The binder, an antibody Fv, covers a largely helical surface of a bacterial DUF2750 domain-containing protein. The site runs from the target's N-terminus, across a helix presenting a tyrosine and a lysine, to a patch of aromatic and acidic residues near the C-terminus. All structures and changes in binding described here are predictions, with nothing measured.

Target: MSLPKQAIDSIVKLSAKERLDYSIKTISGIETLYLLDGKDDWICLQDDEGKEYLMIFPESEFAELALQWNPQALRIDEMELENFLEDTVPLMSESNIRLAIFPIDEKTETIILDPIEFAKMINDYFYEWYGDEFDLPYLLER

Starting design: VH: QVQLVQSGAEVKKPGSSVKVSCKASGGSFRRGYVHWVRQAPGQGLEWIGRIIPRNGATNYNQKFKGRATITADKSTSTAYMELSSLRSEDTAVYYCARLDFEHFYQQYYWGQGTLVTVSS VL: QIQLTQSPSSLSASVGDRVTITCSASSSSIDFYWYQQKPGKAPKAWIYYVSILLSGVPSRFSGSGSGTDYTLTISSLQPEDFATYYCQQEDSRSLTFGGGTKVEIK

Numbering is sequential along each chain. Binder residues are marked heavy or light, and unmarked residues belong to the target.

At the start, light D31, Y33 and Y49 gather around the target's K25. Heavy Y33, I52 and F101, with light E90 and S92, cover the target's W129 and Y130. Heavy R31 and R54 form salt bridges at the acidic edge, while heavy F104 lies against the N-terminus. Each variant is compared with its parent, the best design so far.

## Variant 1

Heavy F101Y with light S94P is expected to hurt binding badly. In the parent, heavy F101 rests on G29 and Y130, and light S94 makes no stable contact. The variant cannot be placed reliably on the target. The added hydroxyl may be hard to bury, or proline may distort CDR-L3.

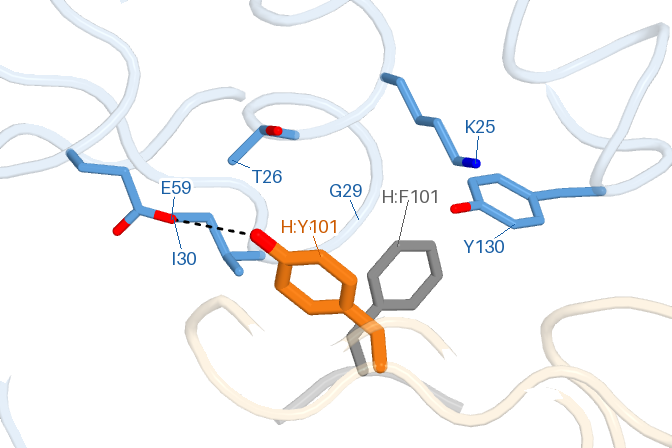
Heavy F101Y near target G29, I30 and Y130, with the old side chain gray, the new one orange and target residues blue. These views use one predicted model apiece and draw its polar contacts as dashes; the text counts only contacts that most of the models share.

## Variant 2

Heavy F104Y/Q106E leaves predicted affinity about the same. The tyrosine covers M1 through P4 just as the phenylalanine does. The glutamate stays against K25 and adds a salt bridge, perhaps of little value because light D31 already pairs with that charge. The parent stays.

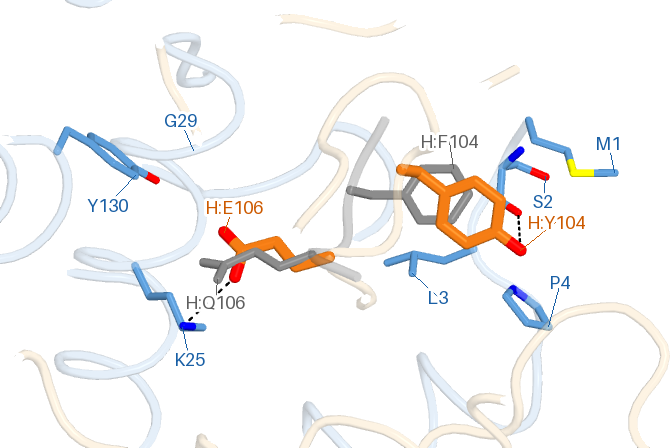
Heavy F104Y/Q106E with target M1 through P4 and K25.

## Variant 3

Heavy E102S with light I52V comes out level in the prediction and is not kept. The serine gives up only a marginal contact with the target's I30. Valine, though shorter than isoleucine, still sits against A7 and I11, so this small hydrophobic contact survives.

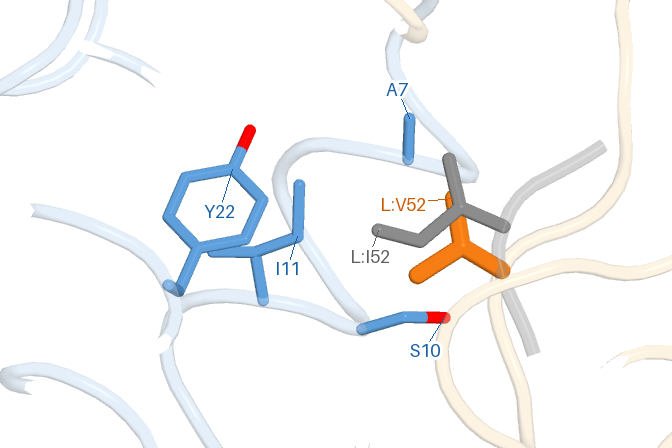
Light I52V beside target A7, S10 and I11.

## Variant 4

Heavy R31H/Y33V with light Y49Q/L53Q makes little predicted difference, and the parent stands. Heavy H31 trades salt bridges to E31 and D132 for packing against G29 and Y130. Heavy V33 hardly reaches W129, and light Q49 keeps Y22 but loses K25. In return, light Q53 hydrogen-bonds to Q6, heavy R30 pairs with D132, and light E90 pairs with K25. The gains may offset the losses.

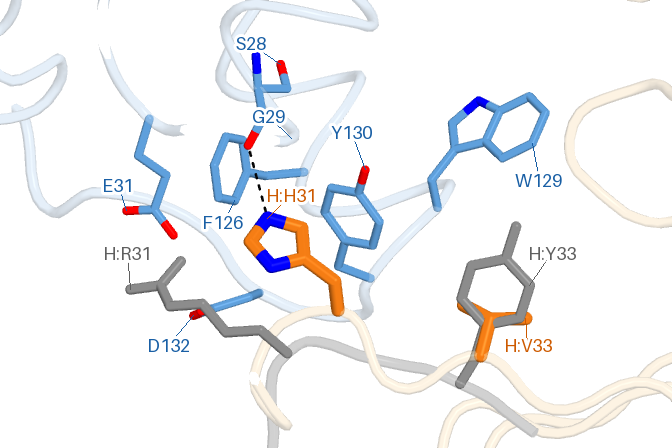
Heavy R31H/Y33V with target E31, W129, Y130 and D132.

## Variant 5

With light I30N/D91Y, predicted affinity decreases sharply. The parent's light I30 lies along E18, D21 and Y22, while light D91 grazes W129. No dependable model of the new complex emerges. Losing nonpolar packing on the helix and crowding CDR-L3 with a ring are both plausible causes.

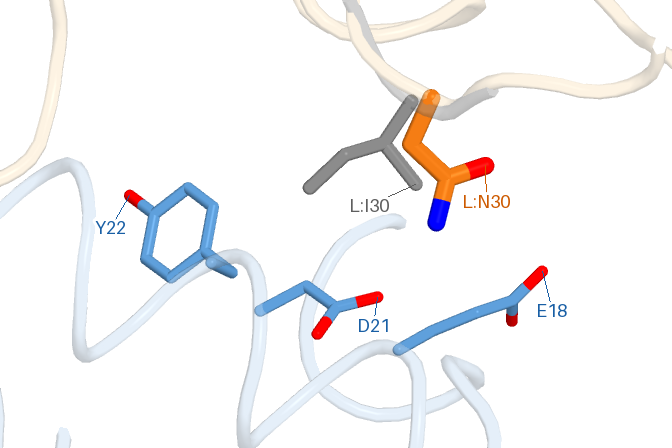
Light I30N, laid onto the parent's pose, near target E18, D21 and Y22.

## Variant 6

Light I52V/S92P is a better predicted binder and becomes the parent. Light V52 meets S10 as well as A7 and I11, and light P92 keeps the serine's contacts with E128 and W129. Heavy N55 gains a hydrogen bond to the G131 backbone, while light D31 loses packing on K25 but retains its salt bridge. Proline may steady CDR-L3, although neither mutation is tested alone.

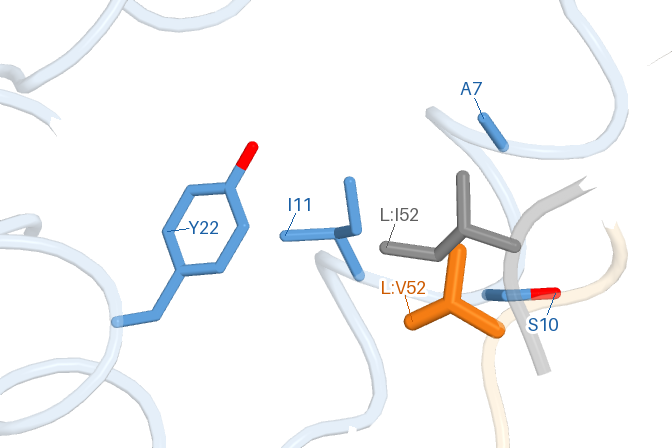
Light I52V among target A7, S10, I11 and Y22.

## Variant 7

Heavy Q106H with light D91L is expected neither to help nor to hurt. The histidine leans on Y22, where the glutamine only skims K25 and T26, and the leucine stays as peripheral to W129 as the aspartate. Heavy N55 adds a hydrogen bond to the Y130 backbone. These extra contacts bring no clear advantage, so the parent is retained.

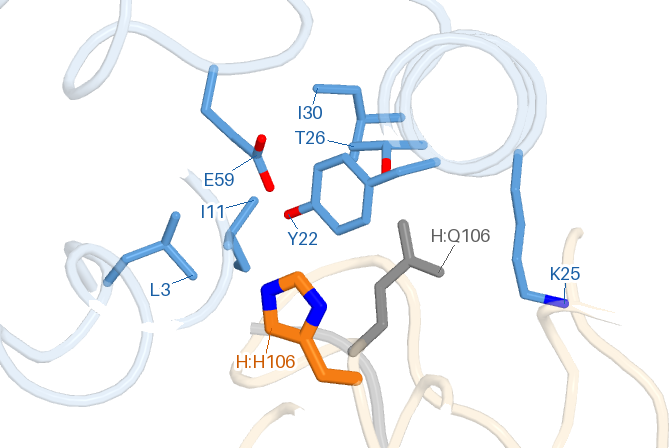
Heavy Q106H near target Y22, K25 and T26.

## Variant 8

Heavy R31Q with light D31N/Y49Q/P92T comes out far behind in the prediction, and its binding position is uncertain. Neutral amides replace the charges that pair heavy R31 with E31 and light D31 with K25. The ring against Y22 and K25 also goes, as does the proline against E128 and W129. Variant 4 tolerates light Y49Q and the loss of heavy R31, so the cost may lie in the other mutations or in the combination.

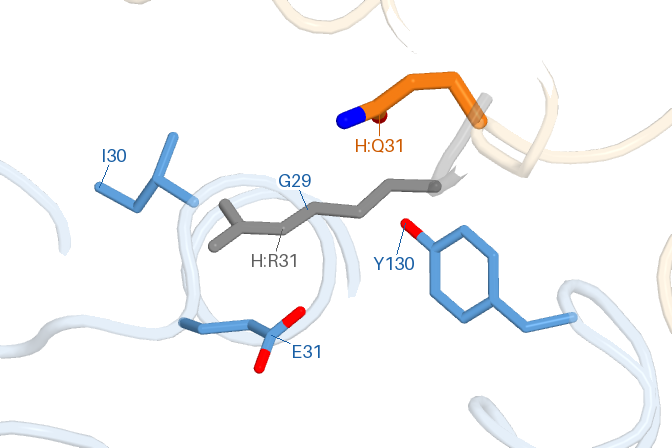
Heavy R31Q beside target G29, E31 and Y130.

## Variant 9

Heavy L99H/F104W with light S51L/D91T is about as good a predicted binder as the parent, which stays. Heavy W104 leaves M1, keeps L3 and reaches I11, Y22 and E59, while light L51 firms up faint contacts with S10 and L14. Heavy H99 loses a weak touch on K25, and light T91 remains marginal at W129. Lost hydrogen bonds, from heavy N55 to G131 and light Y33 to K25, may cancel the added packing.

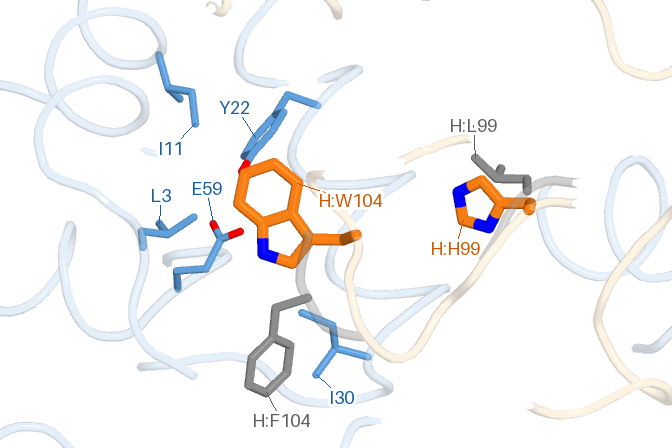
Heavy L99H/F104W near target L3, I11, Y22 and E59, with the parent laid onto the new pose.

## Variant 10

Heavy A57F increases predicted affinity and is carried forward. Alanine makes no lasting contact, and the phenylalanine only brushes G131. Nearby, heavy Y33 gains packing on Y130 and heavy N55 bonds to its backbone, while heavy R54 loses packing on D132. The benefit may therefore be indirect, with the ring helping its neighbours settle around Y130.

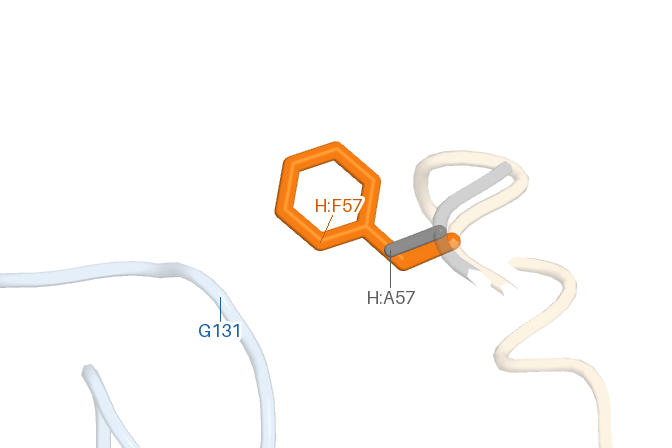
Heavy A57F next to target G131.

## Variant 11

Heavy R54N with light P92R is a much poorer predicted binder. The asparagine exchanges slight contacts with E31 and D132 for packing and a backbone hydrogen bond at G131. Light R92 still meets E128 and W129. However, the binder shifts: heavy Y33 and N55 lose their hold on Y130, and light I30 trades E18 for L14. Removing a positive charge from the acidic edge or loosening CDR-L3 could underlie the move.

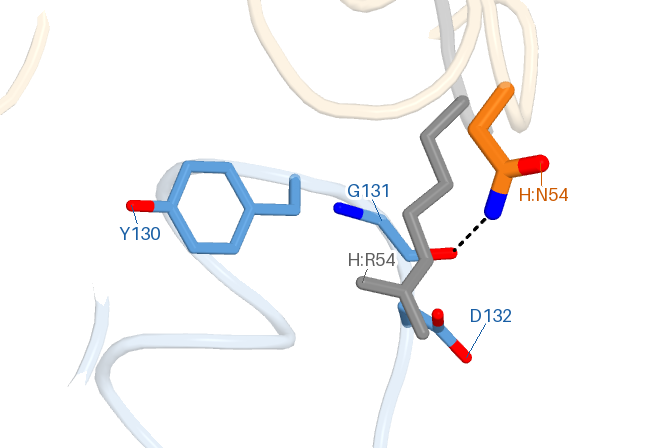
Heavy R54N by target Y130, G131 and D132, with the parent laid onto the new pose.

## Variant 12

Heavy R31N/N55H/F101Y with light S55G decreases predicted affinity. Heavy N31 touches Y130 but replaces the E31 salt bridge with a hydrogen bond. Heavy H55 bonds to D132 instead of the Y130 backbone, heavy Y101 adds K25 to its G29 contact, and light G55 loses a slight touch on P4. Heavy F101Y also features in variant 1, which makes it a suspect without isolating it.

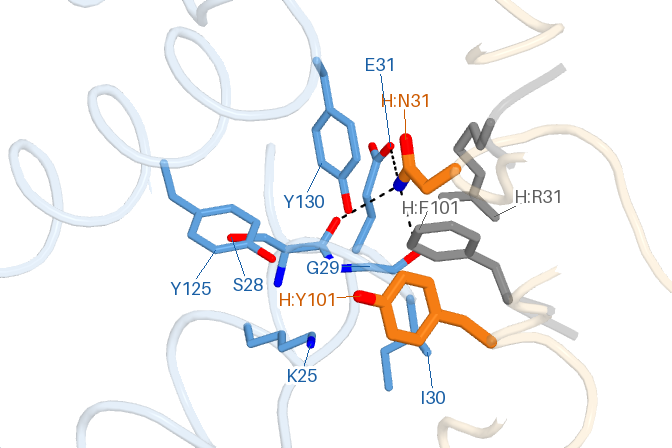
Heavy R31N/F101Y with target K25, G29, E31 and Y130.

## Variant 13

Heavy Y105D has essentially no effect on predicted binding and is not adopted. The tyrosine has no consistent partner, and the aspartate only just reaches L3, which offers no complementary charge. Light D31 loses a contact with W129 at no evident cost.

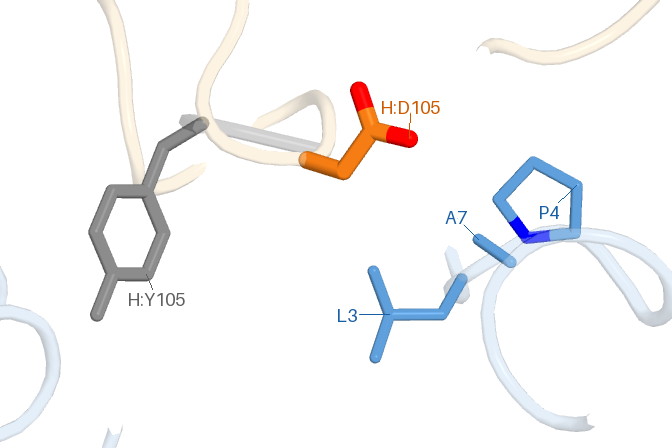
Heavy Y105D near target L3, P4 and A7, with the parent laid onto the new pose.

## Variant 14

Heavy G32D/F104G comes out ahead in the prediction and becomes the parent. Heavy position 32 has no stable target contact before or after. Heavy G104 gives up the ring's packing on L3 and merely skims M1 and S2, while light Y33 loses its hydrogen bond to K25. The contacts do not explain the gain.

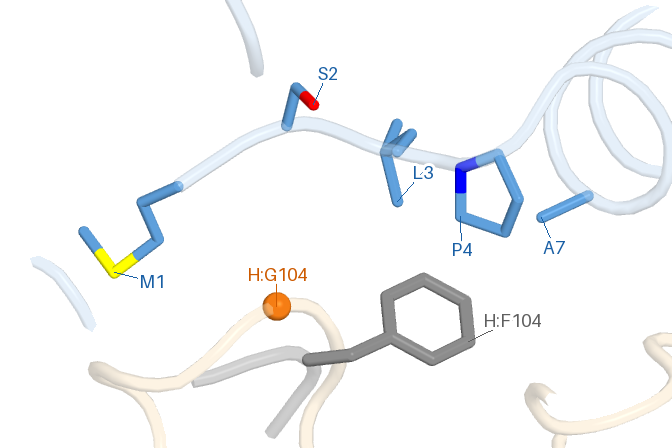
Heavy F104G beside target M1, S2, L3 and P4.

## Variant 15

Light L53N is expected to hurt binding. Leucine lies against Q6, whereas asparagine makes only glancing contact with Q6 and S10. Heavy Y33 also loses a hydrogen bond to the W129 backbone. Because glutamine keeps the Q6 contact in variant 4, reach may matter more here than polarity.

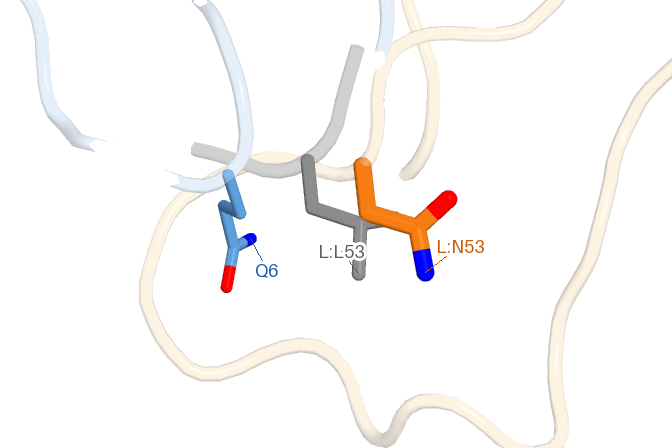
Light L53N next to target Q6.

## Variant 16

Heavy Y33F/N55H/L99F with light V50I is expected to help binding and is kept. Heavy F33 still covers W129 and Y130, without the hydrogen bond to W129, and heavy H55 preserves the bond to the Y130 backbone. From previously unengaged positions, heavy F99 reaches K25 and light I50 grazes E18. Heavy F101 gains K25 and T26, and light Y33 recovers its bond to K25, though heavy R31 leaves G29. Closer enclosure of the lysine is a plausible explanation, but no single mutation can be credited.

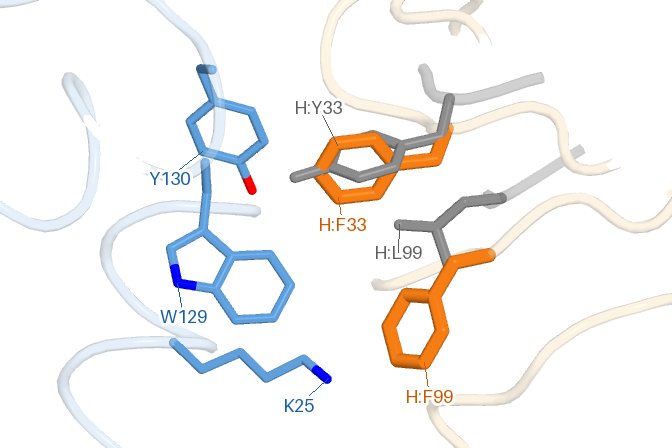
Heavy Y33F/L99F with target K25, W129 and Y130.

## The resulting design

Variant 16 is the best overall and a far better predicted binder than the start. It carries heavy G32D/Y33F/N55H/A57F/L99F/F104G and light V50I/I52V/S92P.

Final design: VH: QVQLVQSGAEVKKPGSSVKVSCKASGGSFRRDFVHWVRQAPGQGLEWIGRIIPRHGFTNYNQKFKGRATITADKSTSTAYMELSSLRSEDTAVYYCARFDFEHGYQQYYWGQGTLVTVSS VL: QIQLTQSPSSLSASVGDRVTITCSASSSSIDFYWYQQKPGKAPKAWIYYISVLLSGVPSRFSGSGSGTDYTLTISSLQPEDFATYYCQQEDPRSLTFGGGTKVEIK

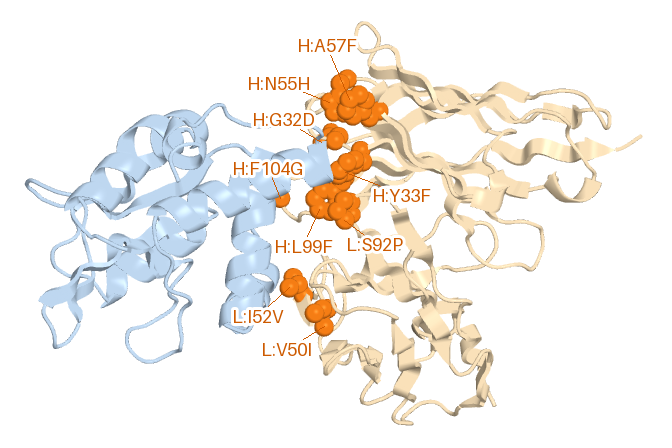
The final complex, with the target pale blue, the binder pale orange and side chains that differ from the start as orange spheres.

## What this target wants

The predictions favor surrounding K25 with two kinds of chemistry. Aromatic rings at heavy 99, heavy 101 and light 49 suit its long hydrocarbon stem, while light D31 and Y33 supply a salt bridge and a hydrogen bond. Alongside, they favor aliphatic side chains at light 30, against E18, D21 and Y22, and at light 52, against S10 and I11.

Around W129 and Y130, the favored design uses nonpolar packing from heavy F33, heavy I52 and light P92. Heavy 55 offers a hydrogen bond to the Y130 backbone, and heavy R31 and R54 bring positive charge to the acidic edge. Phenylalanine at heavy 57, beside G131, is the only predicted gain traced to a single mutation.

Larger rings at heavy 104 and another acid near K25 show no predicted advantage in the combinations tried. The predictions argue directly against light L53N. They also suggest avoiding heavy F101Y, heavy R54N and light I30N, D31N, D91Y, P92R and P92T, although each of these falls behind only in company with other mutations.